Biochemist: The target is the helix-turn-helix DNA binding domain protein, and its site poses an awkward chemical problem. Acidic side chains sit close to several arginines, with a small greasy patch of alanine, valine, isoleucine and leucine alongside. How does one binder satisfy all three? Here are the sequences, numbered sequentially along each chain rather than by an antibody scheme.

Target: MATTKPAEVDTVLVSCDALAAYMEDGRFSVRSLARAVEVILVRDWVAGRPRPTCSSASIGHLRSGARRRCRRDRARAIEEALGATSGSLFRMKVRPDDWYLANAA

Starting antibody Fv, heavy-chain and light-chain: VH: QVQLQQPGAELVKPGASVKLSCKASGYFTPKDTMNWVKQRPGQGLEWIGNVWAGFGVTNYNEKFKNKATLTVDTSSSTAYMQLSSLTSDDSAFYYCVRWYGPKKAYWGQGTLVTVSA VL: EIVMTQAAPSVPVTPGESVSISCRSSKSLKGATGKLALNWFLQRPGQSPQLLIYRASNRASGVPDRFSGSGSETAFTLRTSRVEAEDVGVYYCMQDLGDTSTFGSGTKLELK

Co-folded model of the target and the binder:
Amino acid sequence: MATTKPAEVDTVLVSCDALAAYMEDGRFSVRSLARAVEVILVRDWVAGRPRPTCSSASIGHLRSGARRRCRRDRARAIEEALGATSGSLFRMKVRPDDWYLANAA
Amino acid sequence: QVQLQQPGAELVKPGASVKLSCKASGYFTPKDTMNWVKQRPGQGLEWIGNVWAGFGVTNYNEKFKNKATLTVDTSSSTAYMQLSSLTSDDSAFYYCVRWYGPKKAYWGQGTLVTVSA
Amino acid sequence: EIVMTQAAPSVPVTPGESVSISCRSSKSLKGATGKLALNWFLQRPGQSPQLLIYRASNRASGVPDRFSGSGSETAFTLRTSRVEAEDVGVYYCMQDLGDTSTFGSGTKLELK
Repeated sequence: MATTKPAEVDTVLVSCDALAAYMEDGRFSVRSLARAVEVILVRDWVAGRPRPTCSSASIGHLRSGARRRCRRDRARAIEEALGATSGSLFRMKVRPDDWYLANAA
Repeated sequence: QVQLQQPGAELVKPGASVKLSCKASGYFTPKDTMNWVKQRPGQGLEWIGNVWAGFGVTNYNEKFKNKATLTVDTSSSTAYMQLSSLTSDDSAFYYCVRWYGPKKAYWGQGTLVTVSA
Repeated sequence: EIVMTQAAPSVPVTPGESVSISCRSSKSLKGATGKLALNWFLQRPGQSPQLLIYRASNRASGVPDRFSGSGSETAFTLRTSRVEAEDVGVYYCMQDLGDTSTFGSGTKLELK
């Protein structure tokens, strides 16, 4: 039936200093990364849904540590734009129900 | 190692446009930017702008925002700069520069653009 | 807009001398992680520029150790000890903080 879509699942930024280091190593500003992220999101965009966006402010809040939560699709796009291994900058937020399943193995 | 191929010269008329090419060896990565630099004979370097080769995201020096248009074709690993409304002030060498991260910058040999009536 | 100033348009040298070339920025070039976004290039006569120093003080691959860079947030120095004939050319500083870059006007190193 209905399932949580990957883009709707939250992630948590592991370290804002690590994000800043990746951005500086790739010579990304908050503006250029936001634009690269938006290009990636539009590439994967499903017709009939609102066009995805990514603001410079959203990237700036993540880099400064003012925000740590990020939608999964945006988090993966940030990692792709920076050339980071998927999952290395943002960890999936495990919900209480999912915690049991993740630890049952 | 990394090679950037630019045509040696372009002769163009005032008021026309020209599209300069810069072919890179290999594929672009997320850290690659293609930069363009102007140098009039006997004068200094001016940064025109860049493009993030994997994403097509561009940044321009305000001085060149209405003069230059930067694009990239990832399938051919080629960056382009179109210069519009050419005047004698546009006669110069134009270098492409591939930046890979903070410590590697590879320069083409430059294209001499001559704008002559 | 960040303005890059190289006050000396040329510096005459004798081979074997040590020389310093200065560059100043109108704003701090200190990035988010504390690193300085300042590069130095050498353009030898008839050649394309080559990267010498990145992040103010790091030598690019293949650059002789007689070249060194130093600086603070707005004031930068390129030094070459024991100048050789191959060091003749024009030296440019360049800022790459943020989205855009700016070259200094250049300083020509020429033999006396």

Structural biologist: One caution first: nothing here has been measured, and the structures and effects on binding are all computed. In the starting model, heavy-chain Lys31 pairs with the target's Asp25, while light-chain Asp96 and Asp99 pair with its Arg27 and Arg31. Heavy-chain Phe55 covers the greasy patch, resting on the target's Ala36, Ile40 and Ala81. Heavy-chain Trp52 lies over the stretch from Gly26 to Phe28 and reaches Ser32.

Biochemist: Trial 1 makes two changes to the light-chain: Gly31 to Leu in CDR-L1 and Gly98 to Asp in CDR-L3. Gly31 only grazes the target's Glu24, and Gly98 only grazes its Ser29. Could I trouble you to assess whether the pair turns this into a better or a worse binder?

Structural biologist: A better binder, by prediction, so both changes are carried forward into the parent. The direct contacts don't explain it, though. Leu31 and Asp98 still only graze Glu24 and Ser29. Elsewhere, heavy-chain Pro102 gains contact with the target's Arg27, while light-chain Thr33 loses its hydrogen bond to Glu24. The changes came together, so neither can be credited alone.

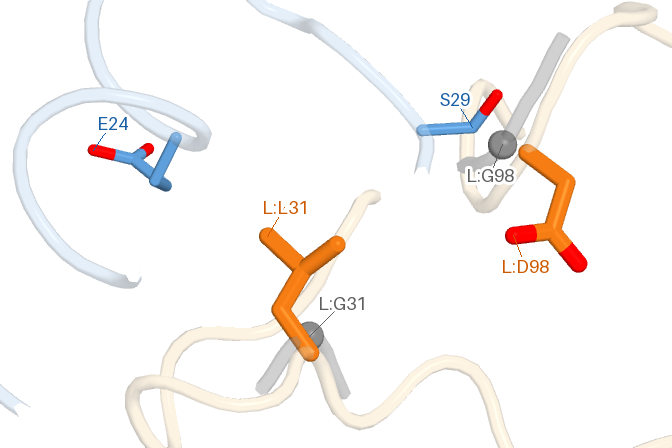
Light-chain Gly31 to Leu and Gly98 to Asp, with the old side chains in gray, the new ones in orange and the target's Glu24 and Ser29 in blue. Here and below, any dashes link polar atoms that lie close in one sampled model; the text follows the consensus of the predictions, so the two can differ.

Biochemist: Trial 2 is heavy-chain Phe55 to Leu, in CDR-H2. Phe55 rests on the target's Ala36, Ile40 and Ala81. What would you expect if this were applied to the parent and set against the target?

Structural biologist: Expect weaker binding, likely; the parent keeps Phe55. Leu55 still meets Ala36 and Ile40 and picks up Val39, but it loses Ala81. Heavy-chain Pro102 also lets go of the target's Arg27. My inference is that leucine, smaller and not aromatic, covers this nonpolar patch less completely.

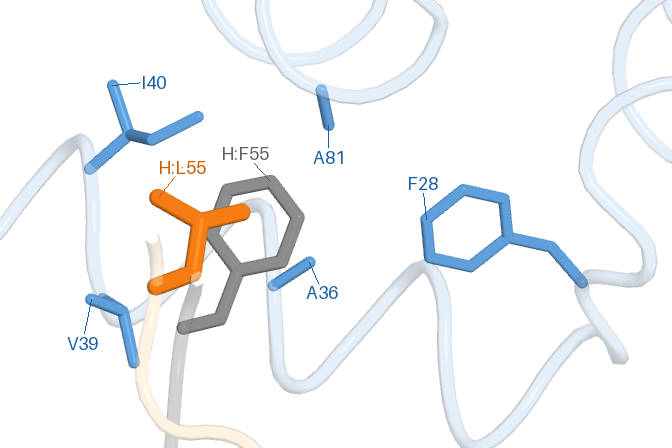
Heavy-chain Phe55 to Leu, with the target's Phe28, Ala36, Val39, Ile40 and Ala81.

Biochemist: Trial 3 is heavy-chain Trp52 to Phe, also in CDR-H2. Trp52 covers the target's Gly26, Arg27, Phe28 and Ser32. Does the Phe52 variant enhance binding to the target?

Structural biologist: Yes, it is predicted to enhance binding, and Phe52 joins the parent. The new ring gives up Gly26 but keeps Arg27, Phe28 and Ser32. Around it, heavy-chain Val57 gains contact with the target's Ser32 and Ala36, and light-chain Leu31 now rests against Glu24. Heavy-chain Pro102 loses Arg27. Perhaps the smaller aromatic keeps the useful contacts while letting its neighbors settle closer.

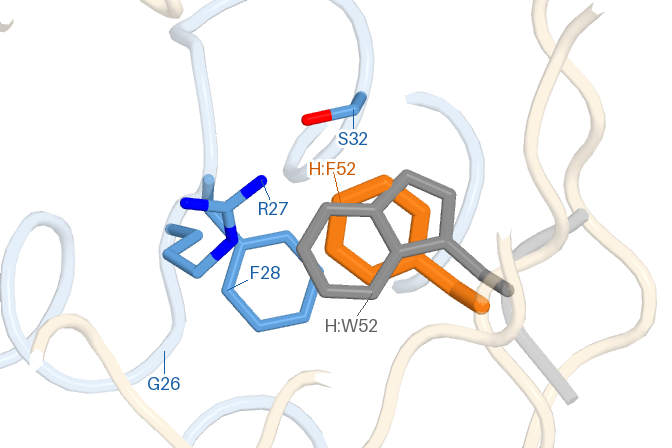
Heavy-chain Trp52 to Phe, with the target's Gly26, Arg27, Phe28 and Ser32.

Biochemist: Trial 4 is heavy-chain Ala53 to Pro, beside that ring. Ala53 has no lasting contact with the target. Does the change leave the affinity intact?

Structural biologist: Yes, the predicted affinity is intact, and the parent stays as it was. Pro53 makes no lasting contact either. The one recorded difference is away from the change: light-chain Lys35 loses its salt bridge with the target's Glu24. A position that doesn't touch the target probably has little direct say in binding.

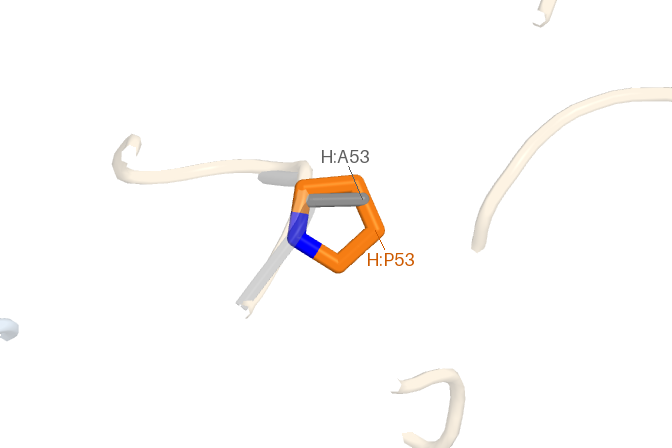
Heavy-chain Ala53 to Pro, with no target residue close enough to be drawn.

Biochemist: Trial 5 is light-chain Ser101 to Asp, in CDR-L3. Ser101 makes no lasting contact, but the target's arginines are not far off. Is the Asp101 variant worse at binding than the parent?

Structural biologist: No, the two are predicted to be comparable, and Ser101 stays. Asp101 does form a salt bridge with the target's Arg27. That arginine already faces light-chain Asp96 in the starting model, so a second acid may simply be redundant.

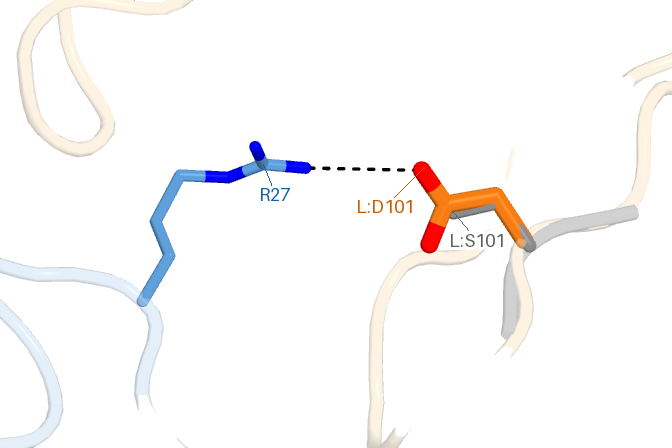
Light-chain Ser101 to Asp, with the target's Arg27.

Biochemist: Trial 6 returns to heavy-chain position 52. Imagine a version that differs from the parent only by Phe52 to Tyr. Phe52 lies against the target's Arg27, Phe28 and Ser32. How would its affinity compare?

Structural biologist: Comparable, by prediction, so Phe52 remains. Tyr52 hydrogen-bonds to the backbone of Arg27 and to Ser32, and still covers Phe28 and Ser32. It no longer lies against Arg27, however, and heavy-chain Val57 loses Ser32. The polar gains may be roughly cancelled by the lost packing.

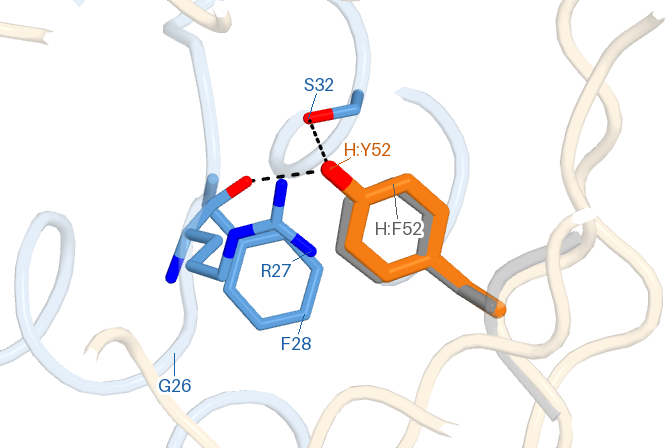
Heavy-chain Phe52 to Tyr, with the target's Gly26, Arg27, Phe28 and Ser32.

Biochemist: Trial 7 is heavy-chain Asn59 to Gln, at the far end of CDR-H2. Asn59 hydrogen-bonds to the target's Arg31. Would you judge this a better or a worse binder?

Structural biologist: Neither; it is predicted to stay comparable, and Asn59 is kept. Gln59 loses the hydrogen bond and merely brushes Ser32 and Arg35. That suggests the bond to Arg31 contributes little to the predicted affinity.

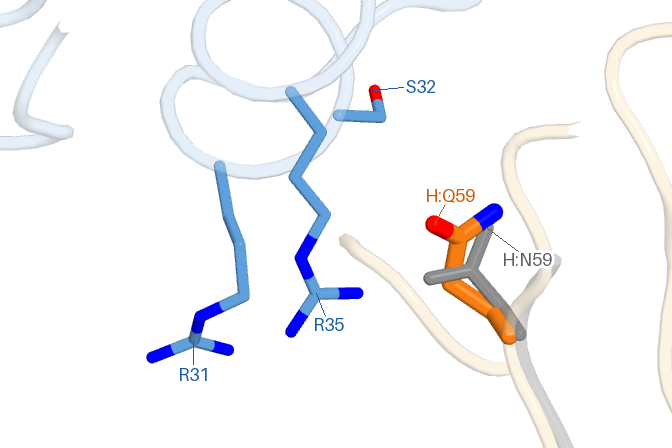
Heavy-chain Asn59 to Gln, with the target's Arg31, Ser32 and Arg35.

Biochemist: Trial 8 pairs heavy-chain Pro102 to Val, in CDR-H3, with light-chain Ala32 to Thr, in CDR-L1. Pro102 rests on the target's Asp25, and Ala32 on its Arg63. What would you expect from the two together?

Structural biologist: Expect roughly unchanged binding; neither change is carried forward. Val102 keeps Asp25 and adds Arg27, while Thr32 swaps Arg63 for Ala20. Light-chain Arg55 gains a hydrogen bond to the backbone of Glu24 and moves clear of the like-charged Arg27, but light-chain Lys35 loses its salt bridge with Glu24. Gains and losses seem to balance, and the pair can't show what either change does alone.

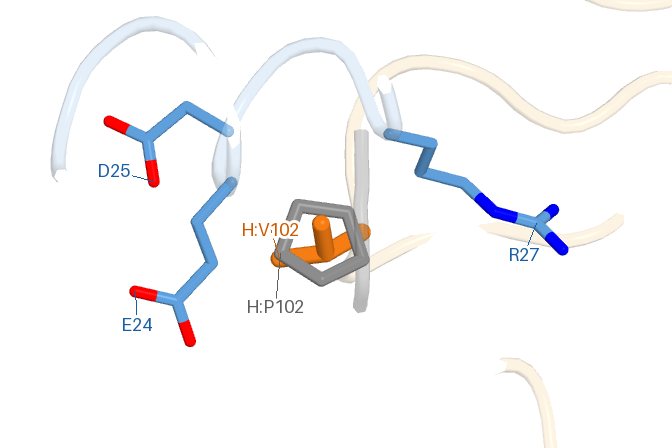
Heavy-chain Pro102 to Val, from the trial that also changes light-chain Ala32 to Thr, with the target's Glu24, Asp25 and Arg27.

Biochemist: Trial 9 is light-chain Thr33 to Glu, in CDR-L1. Thr33 rests on the target's Ala20 and Glu24 and hydrogen-bonds to Glu24. Does the Glu33 variant enhance binding?

Structural biologist: No, it is predicted to reduce binding, and by a large margin. Thr33 stays in the parent. Glu33 loses all of those contacts and ends up near the target's Asp17, another negative charge. Light-chain Ala32 also loses Arg63. The likely reason is repulsion: an acid is poorly suited to a spot facing Glu24.

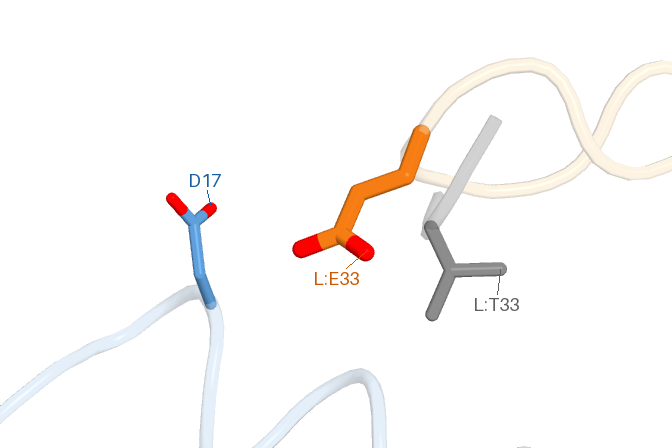
Light-chain Thr33 to Glu, with the old binder laid onto the new pose and the target's Asp17 shown.

Biochemist: Trial 10 is heavy-chain Gly101 to Asn, in CDR-H3. Gly101 lightly touches the target's Asp25 and Arg27. Does the change leave the affinity intact?

Structural biologist: Yes, by prediction it is intact, and Gly101 is retained. Asn101 touches the same two residues just as lightly. The surroundings shuffle: heavy-chain Phe55 gains Val39, Pro102 gains Arg27, and light-chain Arg55 gains a hydrogen bond to the backbone of Glu24. Against that, heavy-chain Phe52 loses Arg27, Val57 loses Ala36, and light-chain Thr33 loses its hydrogen bond to Glu24. The added polar group finds no firm partner, which fits the flat result.

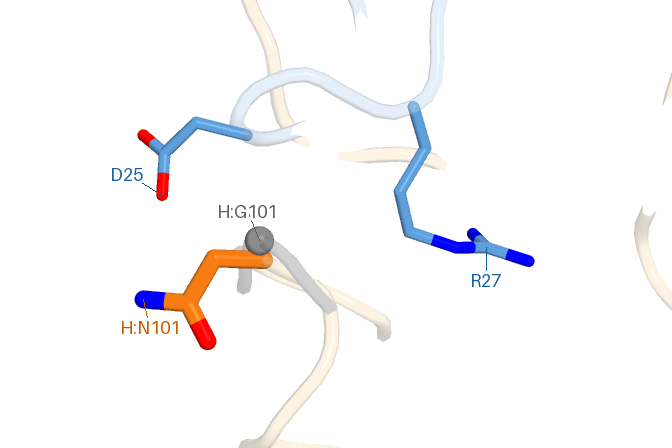
Heavy-chain Gly101 to Asn, with the target's Asp25 and Arg27.

Biochemist: Trial 11 is heavy-chain Pro30 to Phe, in CDR-H1. Pro30 rests on the target's Gly83, near Leu82. Is the Phe30 variant worse than the parent?

Structural biologist: No, they are predicted to be comparable, so Pro30 stays. Phe30 keeps Gly83 and adds Leu82, but light-chain Asp99 loses its contact with the target's Arg31. The extra nonpolar contact may be offset by that loss.

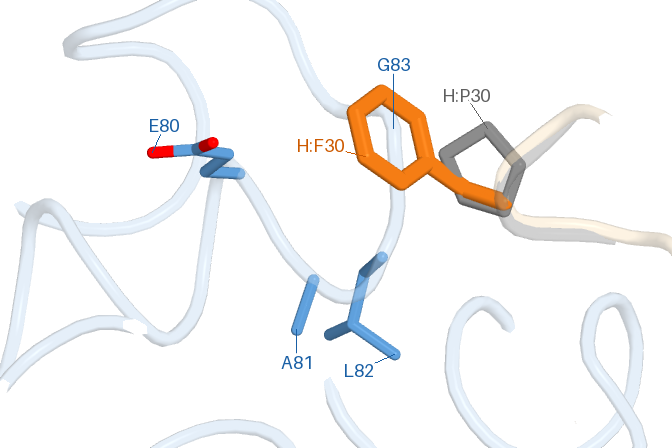
Heavy-chain Pro30 to Phe, with the target's Glu80, Ala81, Leu82 and Gly83.

Biochemist: Trial 12 combines two heavy-chain changes in CDR-H2: Phe52 to Tyr again, now with Thr58 to Glu. Phe52 covers the target's Arg27, Phe28 and Ser32, while Thr58 lightly touches Arg31 and Arg35. Imagine a version that differs from the parent only by these. How would its affinity compare?

Structural biologist: Roughly unchanged, by prediction, and the parent stands. Tyr52 keeps all three packing contacts and adds hydrogen bonds to the backbone of Arg27 and to Ser32. Glu58 still only brushes the two arginines. Light-chain Asp99 gains a hydrogen bond to Ser32, while heavy-chain Val57 loses that residue. Opposite charge alone seems not to help when the side chain makes no firm contact.

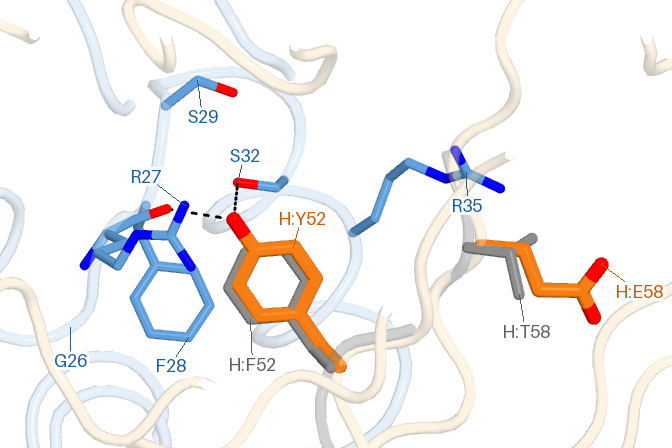
Heavy-chain Phe52 to Tyr and Thr58 to Glu, with the target's Gly26, Arg27, Phe28, Ser29, Ser32 and Arg35.

Biochemist: Trial 13 is heavy-chain Lys31 to Arg, in CDR-H1. Lys31 rests on the target's Asp25 and forms a salt bridge with it. Does the swap make a better or a worse binder?

Structural biologist: Neither, by prediction; Lys31 remains. Arg31 abandons Asp25, settles against Phe28, Leu82 and Gly83, and hydrogen-bonds to the backbone of Glu80 and Ala81. Heavy-chain Phe52 loses Arg27. The new contacts may compensate for the lost salt bridge.

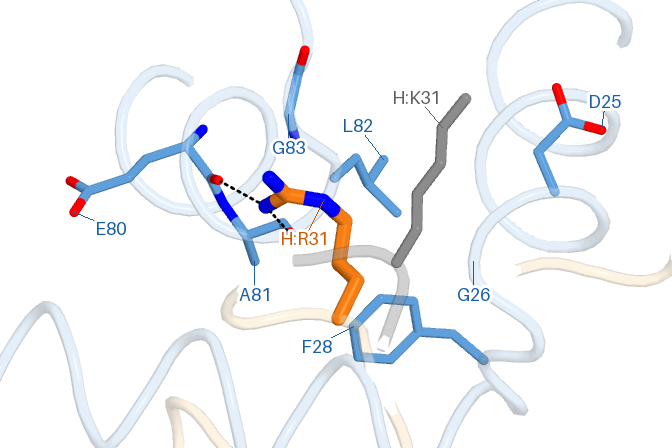
Heavy-chain Lys31 to Arg, with the target's Asp25, Gly26, Phe28, Glu80, Ala81, Leu82 and Gly83.

Biochemist: Trial 14 is heavy-chain Gly54 to Arg, in CDR-H2. Gly54 has no lasting contact with the target. What would you expect?

Structural biologist: Expect stronger binding, probably, and Arg54 enters the parent. Yet Arg54 makes no lasting contact either, and no other contact changes. The contacts leave this predicted gain unexplained.

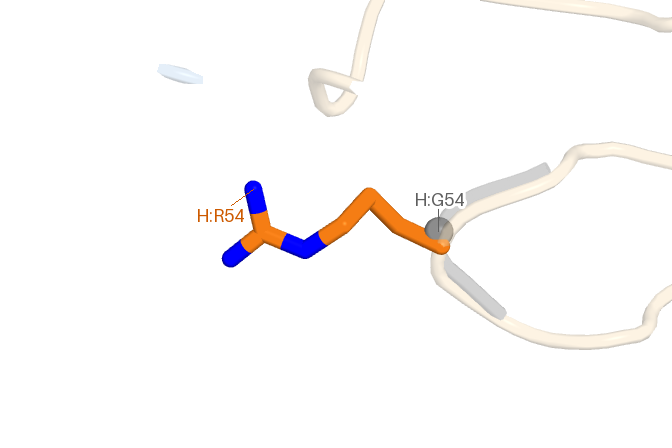
Heavy-chain Gly54 to Arg, with no target residue close enough to be drawn.

Biochemist: Trial 15 is heavy-chain Val57 to Ser, in CDR-H2. Val57 rests on the target's Arg35 and Ala36. Does the Ser57 variant enhance binding?

Structural biologist: No, it is predicted to reduce binding, and Val57 is kept. Ser57 still meets Arg35 but loses Ala36, and heavy-chain Phe52 loses Arg27. Serine is smaller and more polar, so it probably serves this partly nonpolar spot less well.

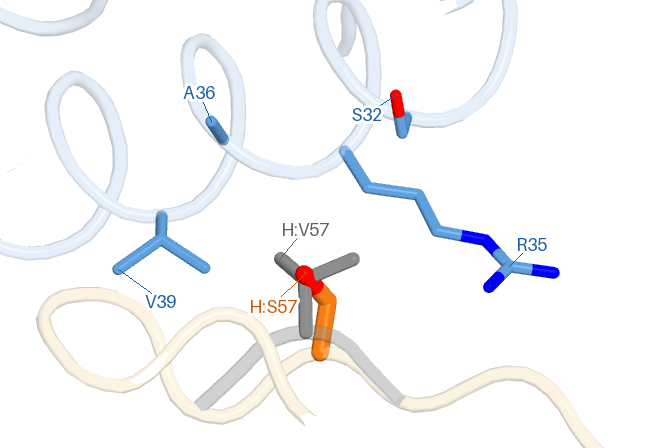
Heavy-chain Val57 to Ser, with the target's Ser32, Arg35, Ala36 and Val39.

Biochemist: Which design is the overall best, then?

Structural biologist: The parent left after trial 14. It carries light-chain Leu31 and Asp98 and heavy-chain Phe52 and Arg54, and it is predicted to bind far better than the start.

Final design, heavy-chain and light-chain: VH: QVQLQQPGAELVKPGASVKLSCKASGYFTPKDTMNWVKQRPGQGLEWIGNVFARFGVTNYNEKFKNKATLTVDTSSSTAYMQLSSLTSDDSAFYYCVRWYGPKKAYWGQGTLVTVSA VL: EIVMTQAAPSVPVTPGESVSISCRSSKSLKLATGKLALNWFLQRPGQSPQLLIYRASNRASGVPDRFSGSGSETAFTLRTSRVEAEDVGVYYCMQDLDDTSTFGSGTKLELK

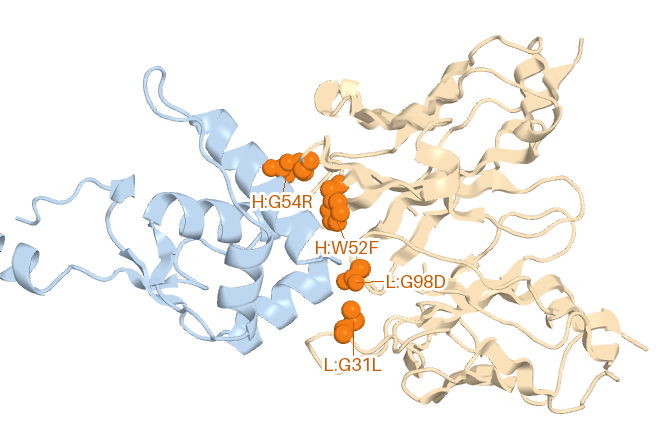
The whole final complex, with the target in pale blue, the binder in pale orange and the side chains that differ from the start as orange spheres.

Biochemist: What does this target want from a binder?

Structural biologist: The predictions favor a nonpolar core in CDR-H2. At heavy-chain position 55, keep phenylalanine over leucine against the target's Ala36, Ile40 and Ala81. At 57, keep valine over serine beside Arg35 and Ala36. At 52, phenylalanine is favored over tryptophan, and tyrosine does about as well as phenylalanine.

Around that core, match charge. A basic residue suits heavy-chain position 31, where lysine and arginine are predicted to be equivalent despite different contacts. Light-chain Asp96 faces the target's Arg27, and light-chain Lys35 and Arg55 face Glu24, though none of these three was varied. At light-chain position 33, keep the small, uncharged threonine; glutamate there is the clearest thing to avoid.

Don't count on extra polar or charged groups to add affinity: a second acid near Arg27 brings no predicted gain. Light-chain Leu31 and Asp98 are favored only as a pair, and heavy-chain Arg54 is favored for reasons the contacts don't reveal.